# Side-chain swaps in a nanobody against an EthD domain protein

A loop methionine marks the site that this nanobody addresses on its target, an EthD domain-containing protein from Actinomycetes. Around it lie further loop residues, part of a helix and a strand.

Target sequence: MARAQLIAYVSPSSPQQEEAFNQWYDEVHIPQVVERIPGVVGGNRFRLATAQLVSAAELPARRYLAVYELDTDDLQSLANRLAEALGDGTLDITDAIDMTDQAPVLHFYEPV

Starting nanobody: QVQLVESGGGLVQAGDSLRLSCAASGRTSGIIRMGWFRQAPGKERERVASILLIIGLPDYADSVKGRFTISRDNAKRTLYLQMNTLKPEDTAVYYCAAKDFSREIYWGQGTQVTVSS

Here is the predicted structure of the unmutated complex.
């Protein structure tokens, strides 16, 4: 069965915070999301590669990507639960993630 | 470490609109939530609206739902409150607030909104 996905484009808050951002994301954030949000079965992270088909001006400003695999029969309920968890202390947050200039962009995709 | 400066308050008549602005400066990278609170004379400060920055999710007090809209211009580091269909009971000092990842809350100086009948 094909799974839905949550795609998150994110940036560290500064170059100086990039190592802390990656460490928090890998060691805290993804594990918490998988453990604490029902229906999230895994997540993987990627960084924008130097190999590209287009010029730098056409690349996304947010250089990091997280892809979560979702197994749920009600995607909107999962989205609502995630939104609550991001705001109520269920998920730890860091000052190493940019929430202003390149704030996170989160979109859900379902199989075609 | 975060400074918040409100502007846009004033005297208006019932039914009018007003837009408040809150400019944020200083160490803003750790702010997780921003919002507007208000305090009328002799009353406790109450939450009006807030926005969870990581996903841009707004939340409103029941008394202002459908009339007020919170938004943010990330490039300008400015929080807005668009207040439509103002009522005399909206009269208050409006405060901008920011909460950081350590749960510390920073407040602006406040801006007066007065709605005459």
């Amino acid at each position: 069965m094909a799974r839905a996905q949550l795609i998150a484009y994110v940036s560290p808050s500064s170059p100086q915070q990039e190592e802390a951002f990656n460490q928090w994301y890998d060691e805290v954030h993804i594990p918490q999301v998988v453990e604490r949000i029902p229906g999230v079965v895994g997540g993987n992270r990627f960084r924008l590669a130097t190999a590209q088909l287009v010029s730098a001006a056409e690349l996304p400003a947010r250089r990091y990507l997280a892809v979560y695999e979702l197994d749920t029969d009600d995607l909107q309920s999962l989205a609502n639960r995630l939104a609550e968890a991001l705001g109520d202390g269920t998920l730890d947050i860091t000052d190493a993630i940019d929430m202003t200039d390149q704030a996170p962009v989160l979109h859900f995709y379902e199989p075609v | 470490q975060v400074q918040l400066v409100e502007s846009g308050g004033g005297l208006v008549q019932a039914g009018d609109s007003l837009r408040l602005s809150c400019a944020a400066s200083g160490r803003t990278s750790g702010i997780i939530r921003m919002g507007w609170f208000r305090q009328a004379p002799g009353k406790e400060r109450e939450r009006v609206a807030s926005i969870l920055l990581i996903i841009g999710l707004p939340d409103y007090a029941d008394s202002v739902k459908g009339r007020f809209t919170i938004s943010r211009d990330n490039a300008k580091r400015t929080l807005y409150l668009q207040m439509n269909t103002l009522k005399p009971e909206d009269t208050a000092v409006y405060y901008c607030a920011a909460k950081d990842f350590s749960r510390e809350i920073y407040w602006g100086q406040g801006t007066q909104v007065t709605v005459s009948s």

All structures and outcomes here are computed predictions, untested by experiment. Residues are numbered sequentially along each chain, not by an antibody scheme.

In the starting model, the binder's CDR2 residues Leu52, Leu53, Ile54 and Ile55 cover a hydrophobic patch that includes the target's Leu86, Met99, Pro104 and Leu106. The binder's Arg27 and Arg77 form salt bridges with the target's Asp95 and Asp101, respectively. Each mutant is built on and compared with the current lead, initially the starting nanobody. All swaps are in the binder.

## 1. L52G/L53F

In CDR2, Leu52 rests on the target's Leu86 and Gly87, and Leu53 on its Met99. Swapping both is predicted to be very harmful, and the current lead stands. The mutant has no reliable modelled pose. Glycine may remove packing and loosen the loop, though its effect cannot be separated from that of phenylalanine.

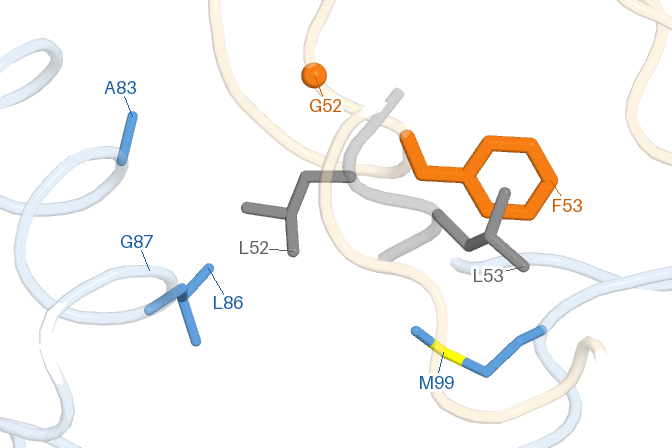
L52G/L53F near target Ala83, Leu86, Gly87 and Met99, with old side chains gray, new ones orange and target residues blue. In every panel, a dashed line is a polar contact in that particular model; the text follows the consensus of the predictions, so the two can differ.

## 2. I31Y/F101V

Ile31 in CDR1 grazes the target's Met99, while Phe101 in CDR3 lies against its Asp95. The pair is predicted to be helpful and enters the current lead. Tyr31 remains peripheral, but Val101 reaches target Ile93 and Thr94 as well as Asp95. The binder's Arg72 gains a hydrogen bond to the Met99 backbone, while its Ile32 leaves that residue. Compact valine may fit the target loop more closely, although either swap could contribute.

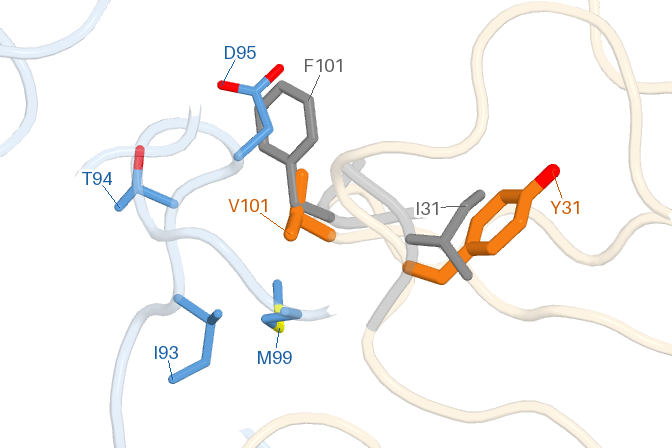
I31Y/F101V with target Ile93, Thr94, Asp95 and Met99.

## 3. Y31D/I54V

Tyr31 skims the target's Met99, and Ile54 sits among its Leu86, Met99 and Pro104. The prediction for this mutant is strongly harmful, so it is dropped. Both new residues keep the same neighbours, but the binder's Val101 loses target Thr94 and Asp95, and its Arg27 pairs with Asp95. Valine may underfill the hydrophobic patch, or the added negative charge may sit poorly near an acidic loop.

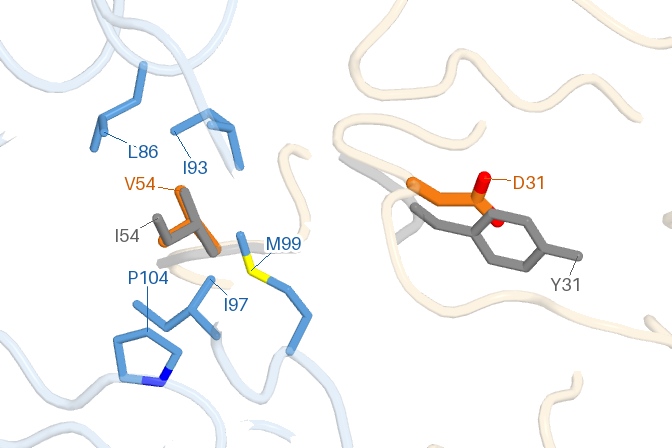
Y31D/I54V with target Leu86, Ile93, Ile97, Met99 and Pro104.

## 4. I54F

Ile54, in contact with the target's Leu86, Met99 and Pro104, becomes aromatic. This swap is predicted to be helpful and is carried forward. Phe54 keeps those partners and adds target Ile93 and Ile97, although the binder's Leu52 loses Gly87. The larger ring probably fills a hydrophobic pocket that isoleucine only partly occupies.

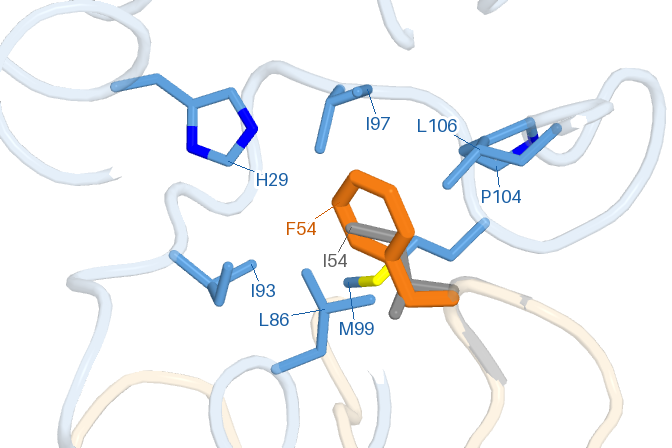
I54F among target His29, Leu86, Ile93, Ile97, Met99, Pro104 and Leu106.

## 5. S29R/L53F

Ser29 in CDR1 brushes the target's Thr100, and Leu53 now only skims its Met99 and Ala103. Together the swaps are predicted to be very harmful, and neither is kept. Arg29 forms a salt bridge with target Asp95, but the pose shifts and Phe53 finds no stable partner. The binder's Phe54 loses Ile93 and Ile97, and its Ile55 loses Ala83. An exposed charge pair probably cannot repay this loss of hydrophobic packing.

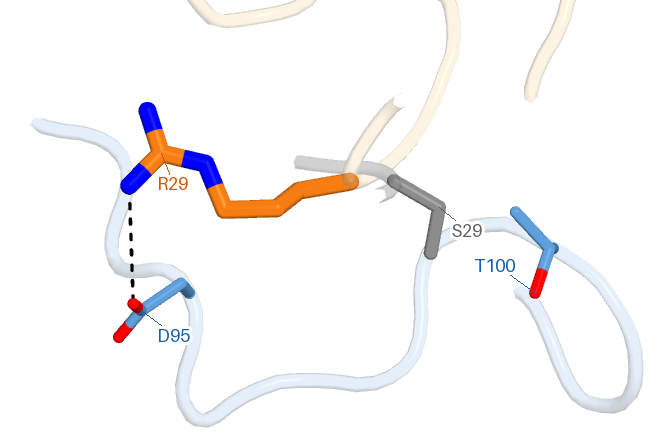
S29R with target Asp95 and Thr100.

## 6. L53F/K99R

Leu53 lightly touches the target's Met99 and Ala103, whereas Lys99 in the binder's CDR3 has no lasting contact. A strongly harmful effect is predicted, leaving the current lead unchanged. Neither new side chain settles on the target. The binder's Arg103 gains a hydrogen bond to the backbone of target Leu91, but Phe54 again loses Ile93 and Ile97, and Ile55 loses Ala83. Poorer seating of CDR2 may account for the result.

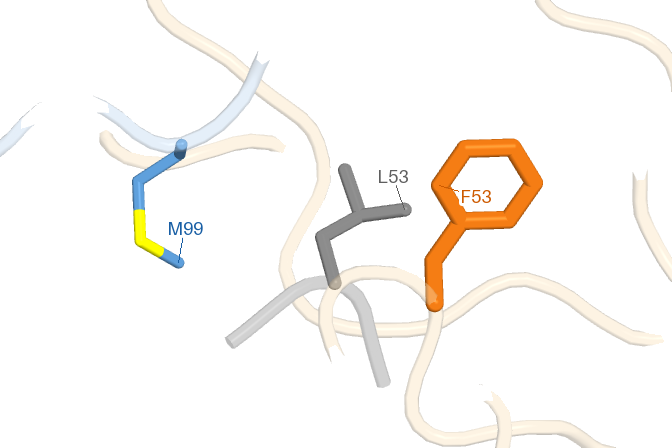
L53F beside target Met99.

## 7. L53F/P58K

Leu53, at the fringe of the target's Met99 and Ala103, is swapped along with Pro58, a CDR2 residue without steady target contact. This combination is predicted to be helpful, and both swaps join the current lead. Phe53 stays marginal and Lys58 finds no partner, but the binder's Lys99 now hydrogen-bonds to the backbone of target Gly87. Removing proline might let CDR2 accommodate the ring, though the contacts do not show why L53F fares differently here.

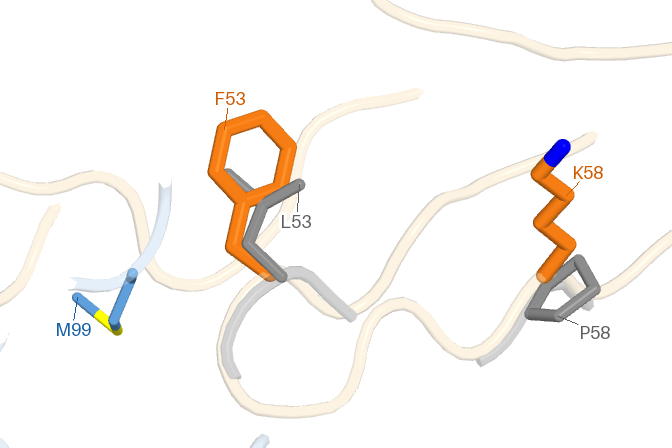
L53F/P58K with target Met99.

## 8. S29R/K99R

Ser29 now grazes the target's Asp95, and Lys99 bonds to the backbone of its Gly87. Arginine at both positions is predicted to be very harmful and is not adopted. Arg29 makes a salt bridge with Asp95, but Arg99 only brushes Gly87, and the binder's Val101 loses target Ile93 and Thr94. The lost hydrogen bond and the disturbed CDR3 packing may both matter.

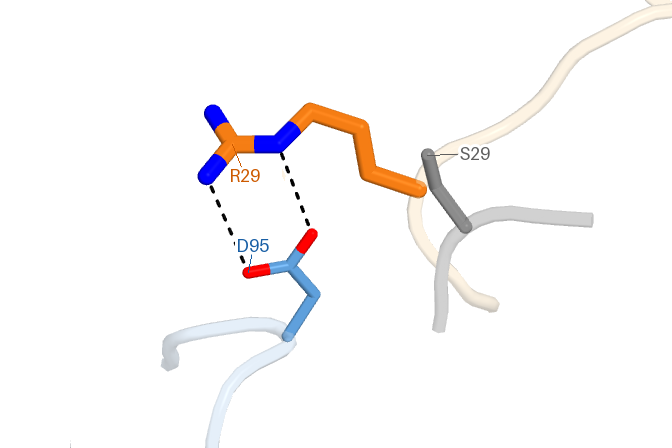
S29R beside target Asp95.

## 9. F54R/I55H

Phe54 fills the pocket formed by the target's Leu86, Ile93, Ile97, Met99 and Pro104, and Ile55 lies on its Ala83, Leu86 and Leu106. The mutant is set aside, as its predicted effect is severely harmful. No dependable pose emerges. Charged or polar groups would have to shed water to enter this nonpolar surface, which probably disfavors the pair.

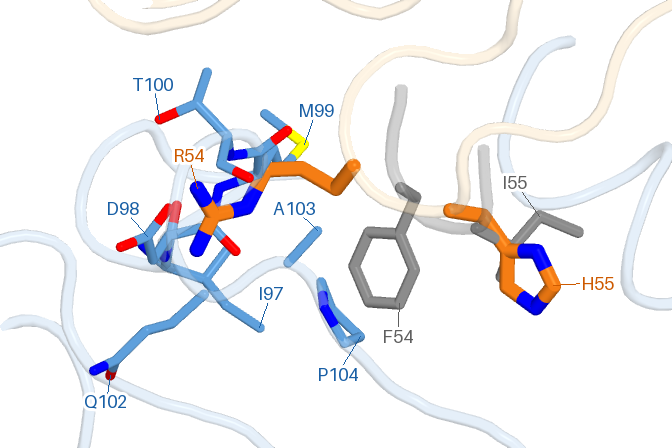
F54R/I55H laid onto the earlier design's pose, with target Ile97, Asp98, Met99, Thr100, Gln102, Ala103 and Pro104.

## 10. R33V/F54W

Arg33 in CDR1 makes only glancing contact with the target's Gly87, while Phe54 occupies the hydrophobic pocket. These swaps are predicted to be very harmful, and the current lead is retained. Val33 has no steady contact, and Trp54 extends to target Trp24 and His29 while keeping the earlier partners. The binder's Arg103 bonds to the Leu91 backbone, but its Val101 loses Thr94. Tryptophan may be too bulky, although R33V could share responsibility.

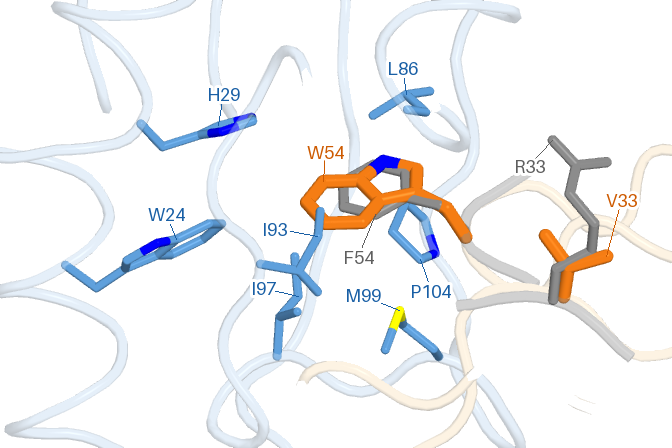
R33V/F54W with target Trp24, His29, Leu86, Ile93, Ile97, Met99 and Pro104.

## 11. R33L/R103K

Arg33 skims the target's Gly87. Arg103 in CDR3 rests on target Gly89, hydrogen-bonds to its backbone and forms a salt bridge with Asp92. The double swap is predicted to be harmless but brings no clear gain, so it is not kept. Lys103 reproduces the arginine's interactions, Leu33 stays marginal, and the binder's Leu52 picks up target Ala83. Either long cationic side chain appears to serve at position 103.

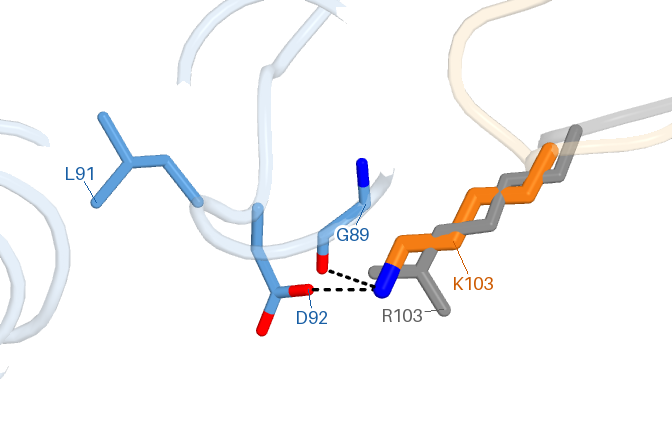
R103K with target Gly89, Leu91 and Asp92.

## 12. Y31I

Tyr31, which just reaches the target's Met99, reverts to isoleucine. The predicted effect is neutral, and the current lead keeps tyrosine. Ile31 is equally peripheral, while the binder's Ile32 regains Met99. This suggests that F101V supplied most of the benefit in mutant 2, though the background has since changed.

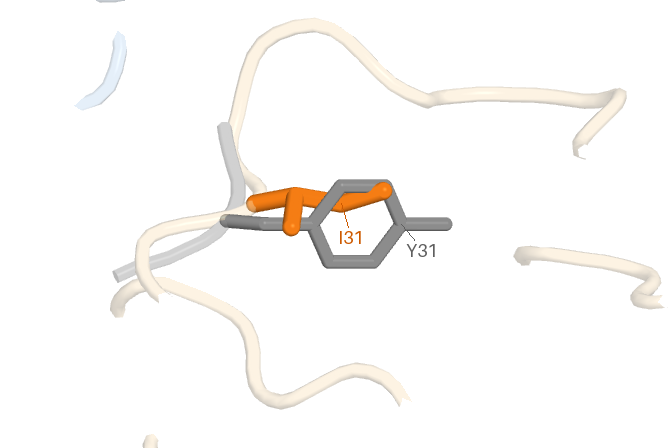
Y31I, with no target residue close enough to be drawn.

## 13. S29R

Ser29, in slight contact with the target's Asp95, is swapped alone. Arginine here is predicted to be very harmful and is discarded. It lies against Asp95 without a salt bridge; the binder's Val101 loses target Thr94, and its Leu52 gains Ala83. Every mutant carrying Arg29 loses packing elsewhere, so its bulk may unsettle the fit whether or not the charges pair.

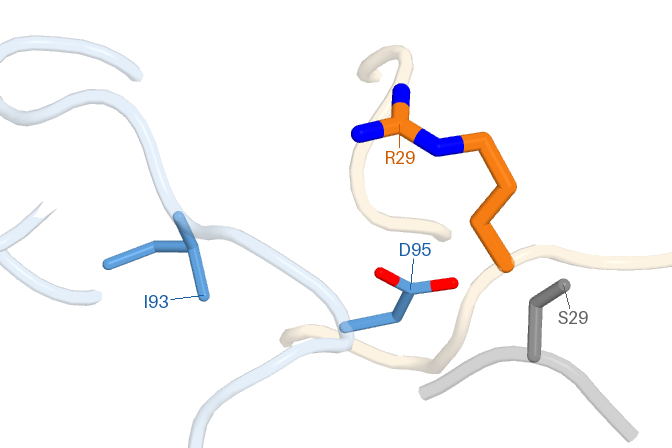
S29R with target Ile93 and Asp95.

## 14. V101A

Val101 sits against the target's Ile93, Thr94 and Asp95. Trimming it is predicted to be strongly harmful, so valine stays. Ala101 only grazes Ile93, and the binder's Arg103 loses its hydrogen bond to target Gly89. A methyl group is probably too small to brace CDR3 against this loop.

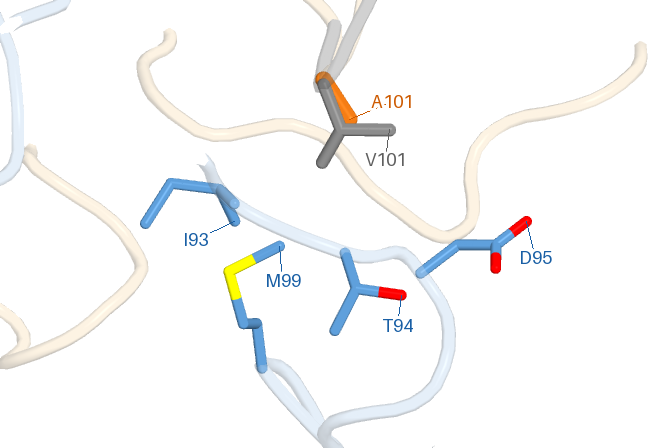
V101A with target Ile93, Thr94, Asp95 and Met99.

## 15. V101Y

The same valine, on the target's Ile93, Thr94 and Asp95, gives way to tyrosine. A very harmful outcome is predicted, and the swap is not retained. Tyr101 keeps those contacts and adds target Met99, but the binder's Lys99 loses its bond to Gly87 and its Arg103 the salt bridge with Asp92. The ring may displace neighbouring CDR3 residues, consistent with valine's apparent advantage over phenylalanine.

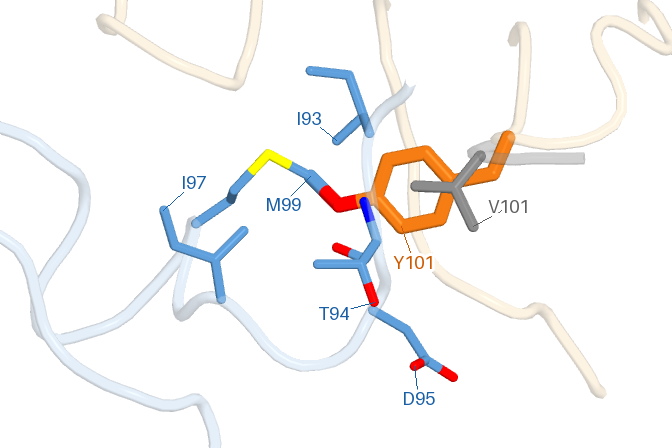
V101Y with target Ile93, Thr94, Asp95, Ile97 and Met99.

## 16. I32V/F54K

Ile32 in CDR1 rests on the target's Gly87, and Phe54 sits in the pocket between its Leu86 and Met99. This pair is predicted to be severely harmful and is left out. The mutant cannot be placed on the target with confidence. Burying a lysine charge among nonpolar residues is the likelier cause, though I32V is not tested alone.

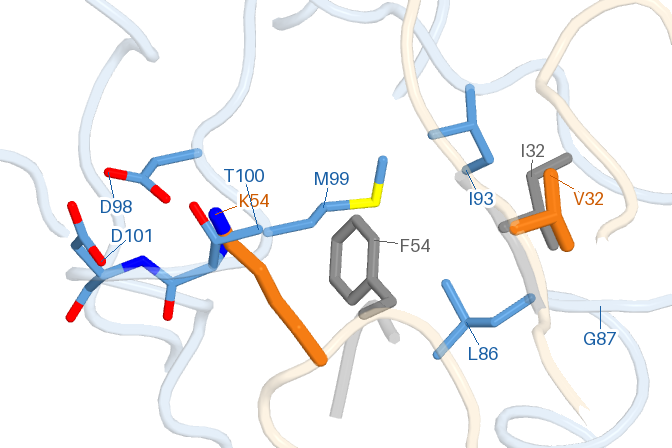
I32V/F54K laid onto the earlier design's pose, with target Leu86, Gly87, Ile93, Asp98, Met99, Thr100 and Asp101.

## The best design

Mutant 7 is the best overall, carrying I31Y/L53F/I54F/P58K/F101V relative to the start. It is predicted to be far better than the starting nanobody, and its interface is modelled with confidence.

Final nanobody: QVQLVESGGGLVQAGDSLRLSCAASGRTSGYIRMGWFRQAPGKERERVASILFFIGLKDYADSVKGRFTISRDNAKRTLYLQMNTLKPEDTAVYYCAAKDVSREIYWGQGTQVTVSS

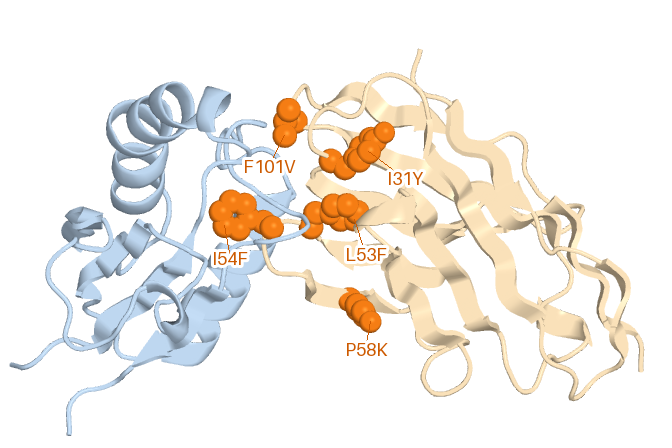
The whole final complex, with the target pale blue, the binder pale orange and side chains that differ from the start as orange spheres.

## What the target wants from a binder

The predictions favor a hydrophobic anchor in CDR2. Phenylalanine at binder position 54 best suits the pocket of target Leu86, Ile93, Ile97, Met99 and Pro104. It is flanked by aliphatic side chains: Leu52 on target Leu86, and Ile55 on Ala83, Leu86 and Leu106. In CDR3, position 101 favors a medium, branched side chain, with valine fitting target Ile93, Thr94 and Asp95.

Polar contacts, mostly to the target's backbone, surround this core. The binder's Lys99 bonds to Gly87, and its framework residues Arg72 and Asn74 bond to Met99 and Thr100, respectively. Arginine or lysine at binder position 103 engages target Gly89 and Asp92. Binder positions 31 and 33 appear to tolerate some hydrophobic swaps, while Phe53 is favored only in company with Lys58.

The predictions argue against arginine at binder position 29 and against alanine or tyrosine at 101. Charged residues, valine and tryptophan at 54 also fare poorly, as do glycine at 52, histidine at 55 and arginine at 99, though each is seen only alongside another swap. An added salt bridge or a wider contact patch is not favored when it comes at the expense of the existing CDR2 and CDR3 interactions.